# Designing a minibinder for a biotin carrier protein

A methionine beside the lysine that normally carries biotin is the landmark of this site on the biotin carboxyl carrier protein subunit of acetyl-CoA carboxylase from Lachnospiraceae. Every structure and outcome here is a computed prediction, not a laboratory measurement.

Target: MKNYTITVNGKSYDVSVEEKGASASAPAAAPAPKAPAAPAGNQGSRKILCEAQGKVFKIAAGPGTKVKPGDPIVVLEVMKMETPVVAPVAGTVATIECKEGDPCDTGDLLATMNDD

Starting binder, 89 residues: SPAAFVARLGQKTIIIIRMVLLEQGEEAKARKMKLLLMKTLKDTLEAVAADPNISINAAARRLIDSYEKVGKENGVDVTIELNGDDDNN

Backbone model:
């Protein structure tokens, strides 16, 4: 974990950014007794997780959408601001695991995608 | 991965920059900076993904430099500093 101080126009903010990819691990501590039904679509191998507590503002890229690094997949509302959650790699969105207006917490699954 | 780290850092930074600008009443600049920083993040992620040997520190530094440059070009004083006494990755 690395800690940064971000200063914008003289206002300083402390942020912590995790070095290890939470997207590489299945959330073993969050077992879903409701297994996703196979007909609901294929979950991707890369998970897109919520990085900050907020709520889902809108879905920017739905299932089947090709994305490049930096393309928004889900837009959150964090601190009353629209905050895009962007793809970390090139790939295709596989599933969307959230709905517009849903609250989200750090670590919640928002979407899945397959890497190219 | 370096790309995932850069994505996290970049998104948090965009949030803070927009929040400060909106608080200062610079809504148009906040909107402009969002678009510029999102494009910069996308370009940085593509460059990081293309380099299989890039470290997390190198990738983050690339993003930080790009964000500070964009801020300077647009009249926003952006500084991003790694805290702590351990920056060897």
């Amino acid at each position: 974990m690395k800690n940064y101080t971000i200063t914008v126009n003289g206002k300083s903010y402390d942020v912590s950014v995790e070095e290890k990819g939470a997207s590489a691990s299945a959330p073993a501590a969050a077992p879903a007794p409701k297994a996703p039904a196979a007909p609901a679509g294929n979950q991707g191998s890369r998970k897109i997780l919520c990085e900050a507590q907020g709520k889902v503002f809108k879905i920017a890229a739905g299932p089947g959408t090709k994305v490049k690094p930096g393309d928004p997949i889900v837009v959150l509302e964090v601190m009353k601001m629209e905050t895009p959650v962007v793809a970390p790699v090139a790939g295709t969105v596989a599933t969307i695991e959230c709905k517009e207006g849903d609250p989200c917490d750090t670590g919640d699954l928002l979407a899945t995608m397959n890497d190219d | 991965s370096p790309a995932a780290f850069v994505a996290r850092l970049g998104q948090k930074t965009i949030i803070i920059i927009r929040m400060v600008l909106l608080e200062q009443g610079e809504e148009a600049k906040a909107r402009k900076m969002k678009l510029l920083l999102m494009k910069t993040l996308k370009d940085t992620l593509e460059a990081v993904a293309a380099d299989p040997n890039i470290s997390i520190n190198a990738a983050a530094r690339r993003l930080i430099d790009s964000y500070e440059k964009v801020g300077k070009e647009n009249g926003v004083d952006v500084t991003i500093e790694l805290n702590g006494d351990d920056d060897n990755n």

Each round mutates the running best and is compared with it. Residues belong to the binder unless marked as the target's.

## Round 1

Would A3->F/R8->L/K42->W/N57->D make a stronger or weaker binder? Neither; predicted binding is comparable.

On helix 1, L8 settles against target V17, and on helix 3, D57 turns a hydrogen bond to target K2 into a salt bridge. Neither new aromatic finds a steady partner. The pose shifts and M19 leaves target M79, perhaps offsetting the gains. The starting design stays.

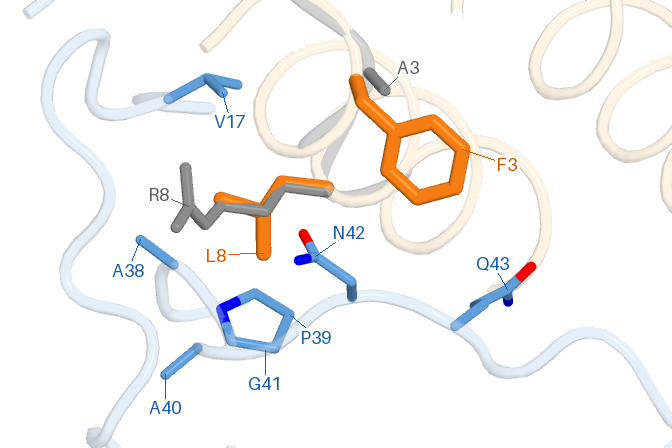
R8->L and A3->F with target V17 and A38 to Q43, the old binder overlaid on the new pose (old side chains gray, new orange, target blue). Throughout, dashed lines are the polar contacts of just the one model drawn; a bond that most other predictions lack is treated as absent in the text.

## Round 2

Is A3->W/I16->F/M19->I/E23->W enhancing, neutral or detrimental? Detrimental to predicted affinity.

These helix 1 mutations leave no reliable pose and are dropped. I16 lay against target I6 and Y13, and M19 against target Y13 and M79. Reshaping both may spoil that fit, though no single cause is isolated.

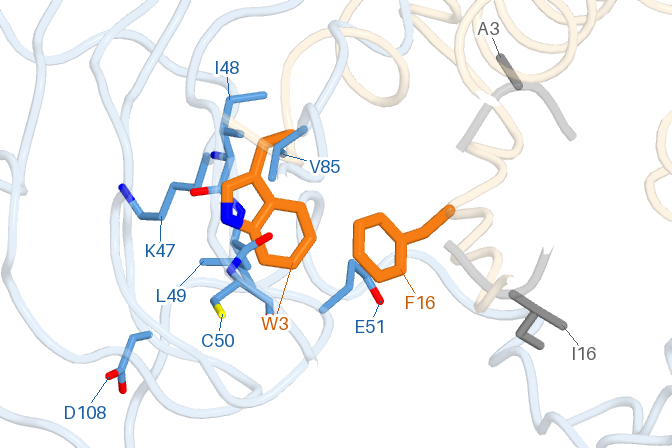
I16->F and A3->W overlaid on the earlier pose, with target K47 to E51 and V85.

## Round 3

How would Q11->K/E81->K change engagement with the target? Predicted engagement is essentially unchanged.

Position 11 has no steady partner either way. Strand position 81 bonds to target T5 through the backbone, which a charge reversal can preserve. The pose shifts, M19 loses target M79, and neither mutation is kept.

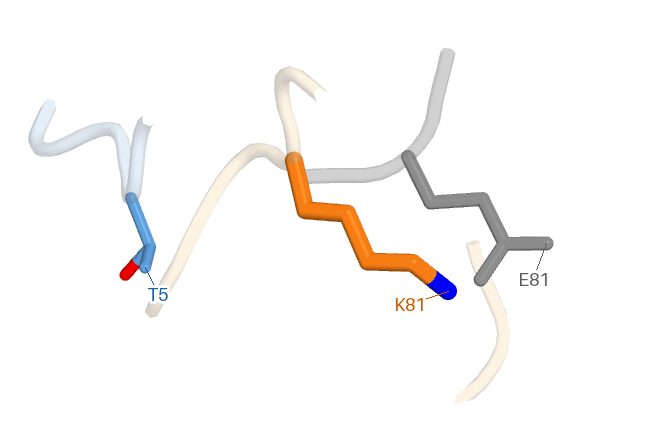
E81->K beside target T5.

## Round 4

Is A4->E/F5->P/K12->R/M19->K likely to gain or lose affinity? It is predicted to gain, and becomes the running best.

On helix 1, E4 forms a new salt bridge with target R46. R12 trades target V17 for target V15, the backbone of target S16 and a salt bridge with target E51. P5 retains only target E19 from phenylalanine's broad footprint, while K19 keeps target M79 but loses target Y13.

Elsewhere, A3, Q11 and K42 reach target P88, V86 and P69, respectively. This wider grip plausibly outweighs the lost packing.

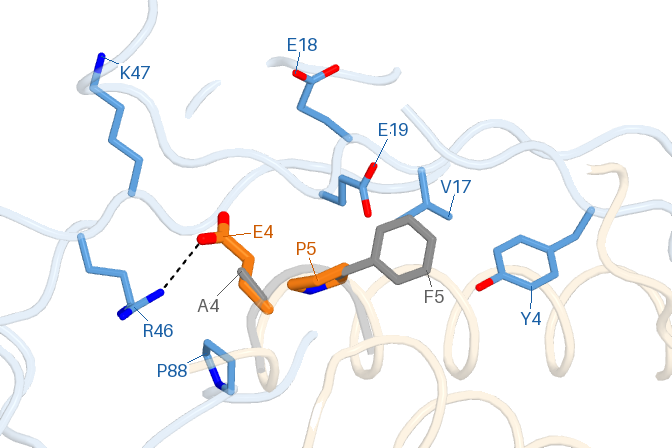
F5->P and A4->E with target Y4, V17, E19, R46 and P88.

## Round 5

What happens to binding with R18->M/E81->D? Predicted binding rises sharply, and both mutations carry forward.

On helix 1, M18 gives up arginine's hydrogen bond to the backbone of target E82 but stays against target M81, which R31 now also touches. D81 keeps the strand pairing. A flexible, nonpolar neighbor may suit the target's methionine, although the two mutations are not separated.

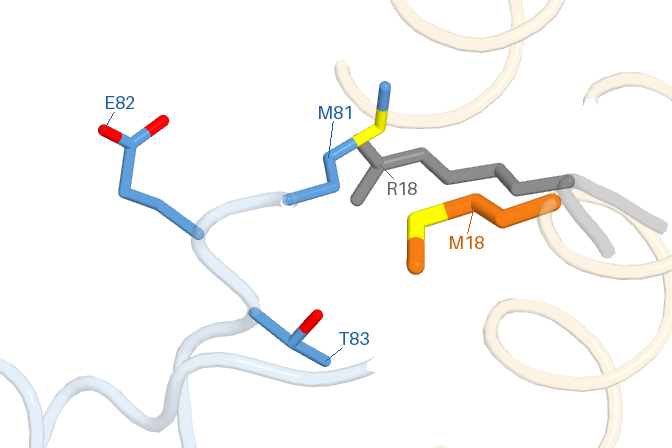
R18->M with target M81, E82 and T83.

## Round 6

Would E46->R/V76->A strengthen or weaken binding? Neither, by prediction, so the running best stands.

On helix 2, R46 adds contact with target K68, a backbone bond to target P69 and a salt bridge with target D71. K42 loses those same two bonds, suggesting that one cation merely replaces another. Loop position 76 remains marginal.

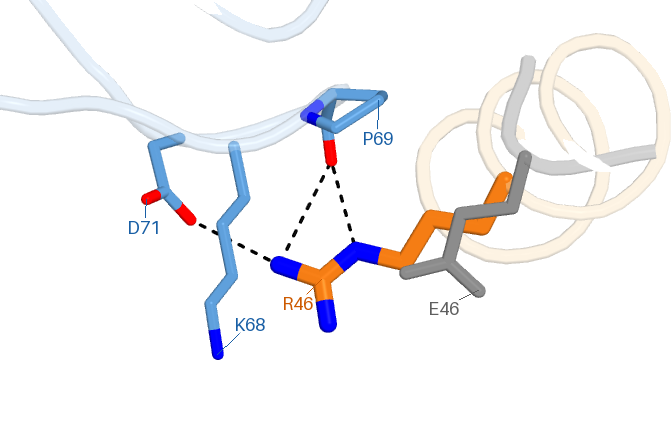
E46->R with target K68, P69 and D71.

## Round 7

Is K34->L/D81->S enhancing, neutral or detrimental? Neutral in the prediction, and not retained.

On helix 2, L34 exchanges a hydrogen bond to the backbone of target E82 for packing against target M81, apparently an even trade. S81 maintains the backbone pairing.

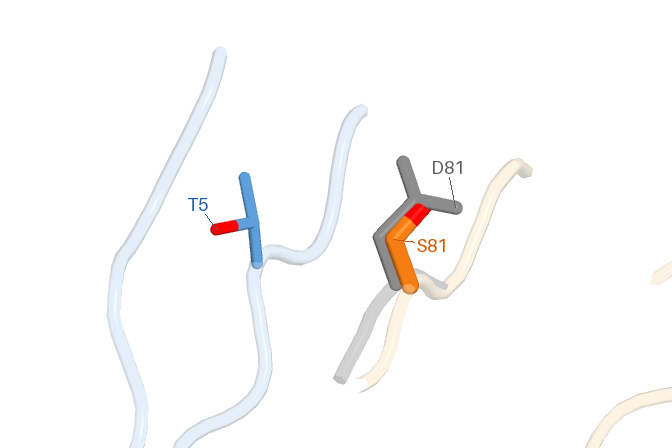
D81->S beside target T5.

## Round 8

How would K19->I/L22->F/I64->L/V78->D alter engagement? Modelled engagement weakens greatly, and the variant is discarded.

No dependable pose emerges. K19 and L22 had touched target M79 and M81, and I64 target Y4. V78 only grazed the target, but aspartate favors strands poorly and could unsettle the binder's pairing edge. The culprit remains uncertain.

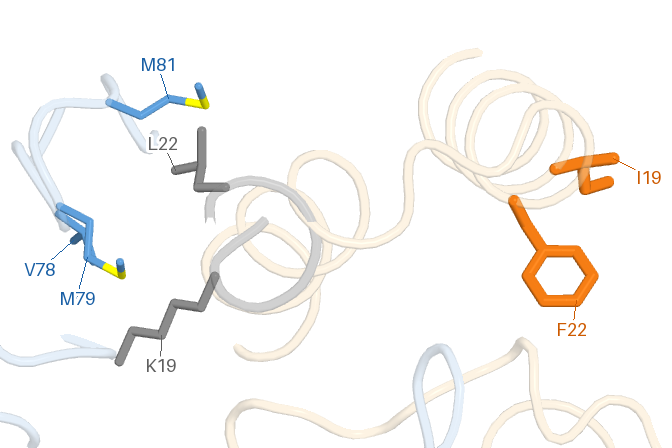
K19->I and L22->F overlaid on the earlier pose, with target V78, M79 and M81.

## Round 9

Should R8->L/I15->L/I17->A/L21->K gain or lose affinity? It is predicted to lose heavily, and is set aside.

The complex cannot be placed with confidence. R8 had paired with target E51, I15 nestled against target E51, A52 and T83, and I17 covered target V8. Removing a charge pair while reshaping helix 1's nonpolar surface may be too much at once.

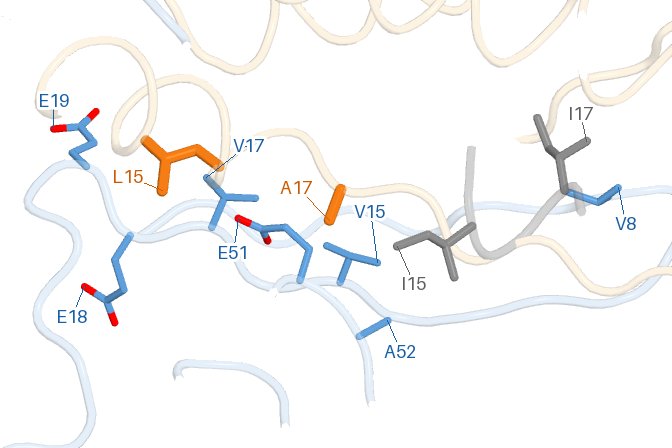
I15->L and I17->A overlaid on the earlier pose, with target V8, V15, E51 and A52.

## Round 10

What does R31->Q/M38->S do to binding? Predicted binding falls, so both are rejected.

Q31 scarcely reaches target M81, and S38 loses target P84. Helix 2 seems to need long side chains to span these gaps.

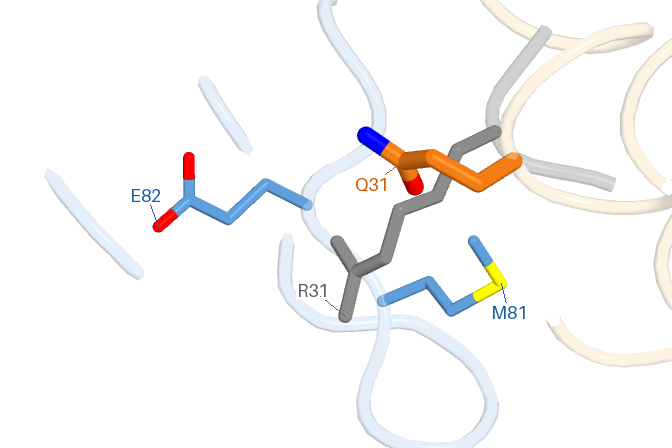
R31->Q with target M81 and E82.

## Round 11

Would A30->V/D81->H give a stronger or weaker binder? Neither is predicted, and the running best stays.

On helix 2, V30 touches target M81 as alanine did, while L22 loses that contact, so the extra bulk seems to add little. H81 preserves the backbone bond to target T5.

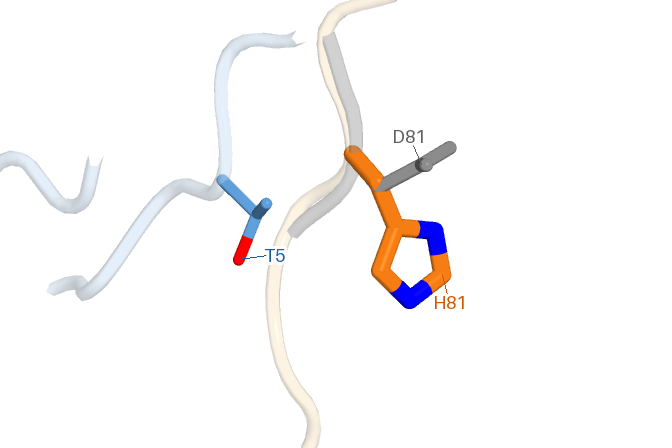
D81->H beside target T5.

## Round 12

Is R8->S/R12->I enhancing, neutral or detrimental? Its predicted effect is neutral, and it is not adopted.

S8 replaces a salt bridge to target E51 with a hydrogen bond and leaves target V17. I12 keeps target V15 but loses its bond to the backbone of target E51. Neither arginine appears essential.

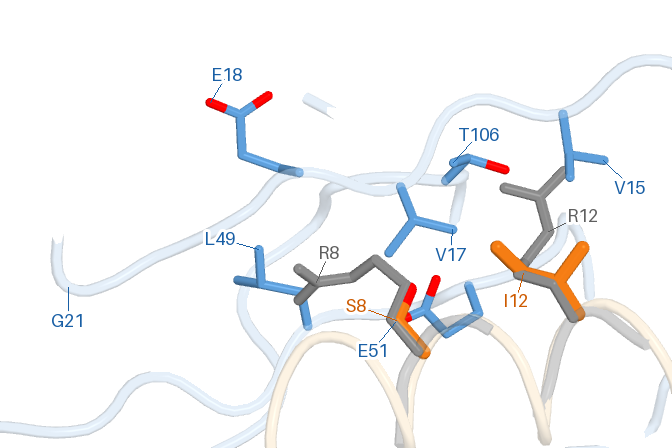
R12->I and R8->S with target V15, V17 and E51.

## Round 13

How would E4->I/I17->V/M18->N/N83->H affect engagement? It weakens markedly in the model, so none is kept.

I4 touches target R46 and P88 but cannot form the salt bridge. V17 still meets target V8, and loop residue H83 keeps its bonds while adding target Y4. Polar N18 remains against target M81, which A30 and R31 leave and K34 joins. The lost charge pair and altered methionine packing are plausible causes.

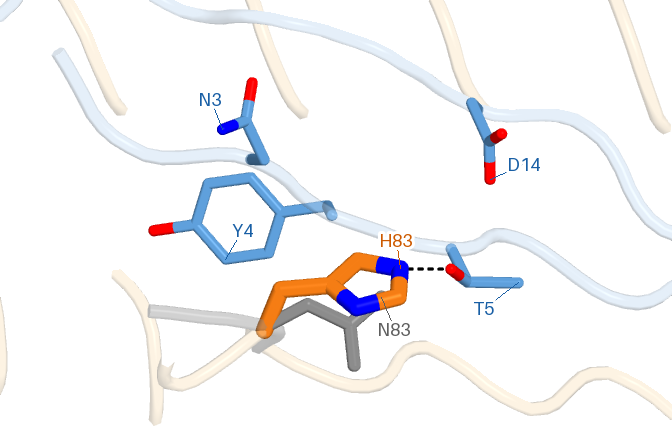
N83->H with target N3, Y4 and T5.

## Round 14

Is I15->V/L45->Q likely to gain or lose affinity? A loss is predicted, and the running best remains.

The shorter V15 keeps target A52 but loses target E51 and T83, and R8's salt bridge breaks. On helix 2, Q45 swaps packing against target P69 for backbone bonds to target G70 and A87. These polar bonds apparently cannot repay the losses.

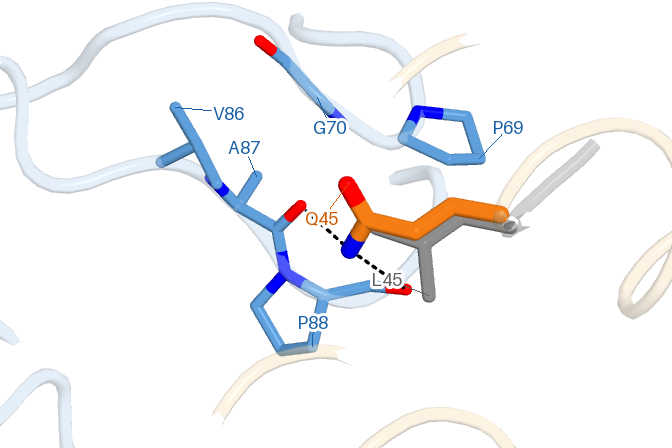
L45->Q with target P69, G70 and A87.

## Round 15

What happens to binding with R12->Y/M18->F/K19->Q/A30->Y? Predicted binding drops steeply, and the variant is abandoned.

Y12 hydrogen-bonds to target E51, and both F18 and Q19 touch target M81. However, Y30 loses that methionine and Q11 leaves target V86. Rigid rings may fit poorly around the methionine, but the contacts hardly explain so large a drop.

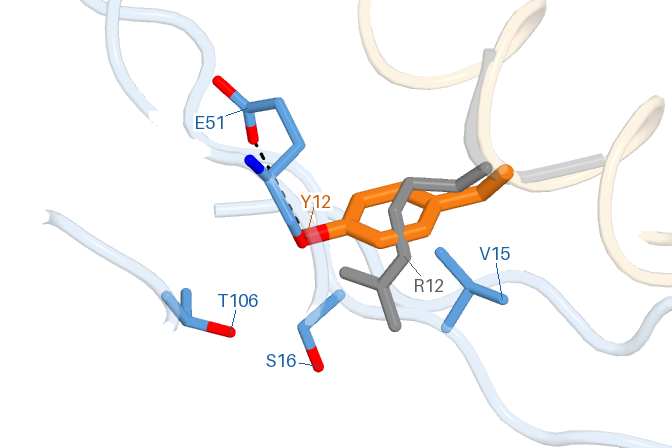
R12->Y with target V15, S16 and E51.

## Round 16

Would I54->M/D81->M make binding stronger or weaker? Stronger, by prediction, giving a new running best.

Loop position 54 has no steady target contact before or after. The binder's M81 keeps the backbone bond to target T5, while K34 gains contact with the target's M81. Methionine suits a strand better than aspartate does, but the contacts leave the gain largely unexplained.

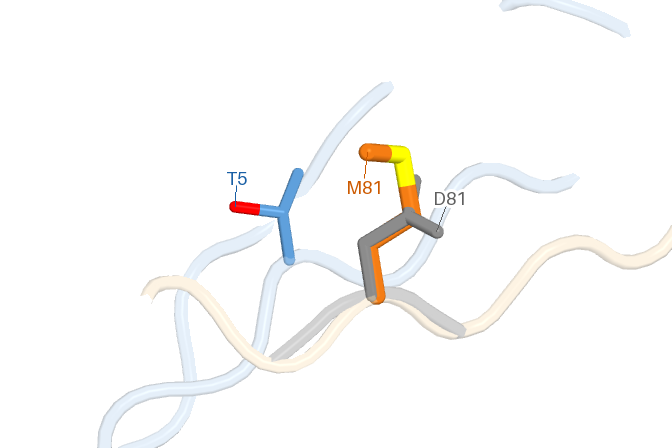
D81->M beside target T5.

## Round 17

Is N57->Q/I64->Y enhancing, neutral or detrimental? Detrimental to predicted affinity, so it is not kept.

On helix 3, Q57 loses the hydrogen bond to target K2, while Y64 still rests against target Y4. P5 and L9 gain target V17, but V20 loses target K11 and E46 loses target P69. The larger side chains may nudge the binder out of position.

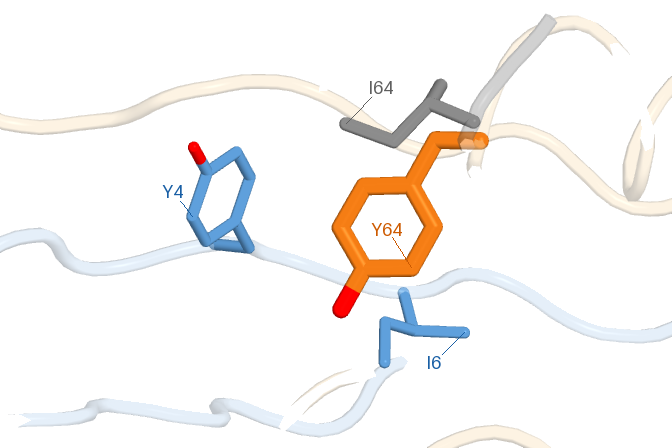
I64->Y with target Y4 and I6.

## What this target wants

The best design combines rounds 4, 5 and 16. It is predicted to bind far better than the start, with a confidently modelled interface.

Final binder: SPAEPVARLGQRTIIIIMKVLLEQGEEAKARKMKLLLMKTLKDTLEAVAADPNMSINAAARRLIDSYEKVGKENGVDVTIMLNGDDDNN

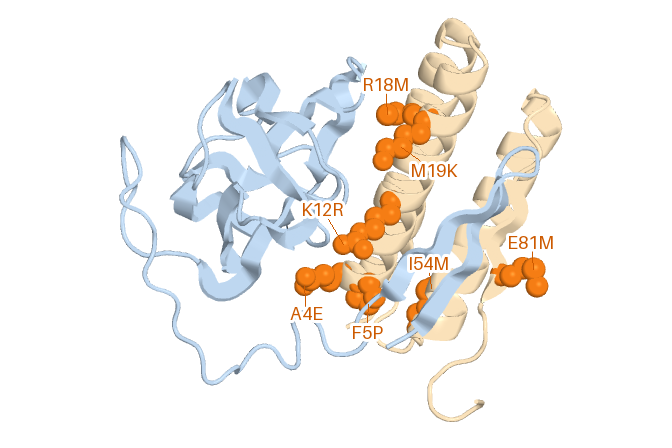
The whole final complex, target pale blue and binder pale orange, with side chains that differ from the start as orange spheres.

The predictions favor backbone pairing of positions 77 to 83 with target N3 to N9, with varied side chains tolerated at 81. Alongside, aliphatic I16, I17, V20, I64 and I80 cover target Y4, I6, V8 and Y13.

Around target M79 and M81, they favor nonpolar M18 and L22 with long, flexible K19, R31 and K34, though leucine is tolerated at 34. I15, M38 and L45 supply nonpolar contact with target A52, P84 and P69, respectively. At the edges, acidic E4 meets target R46 and N57 hydrogen-bonds to target K2, while the arginines near target E51 seem replaceable.

The modelled losses, all from combined mutations, argue against shortening side chains at 15, 17, 18, 31 and 38, making 45 polar, or placing aromatic rings at 16, 18, 22, 30 and 64.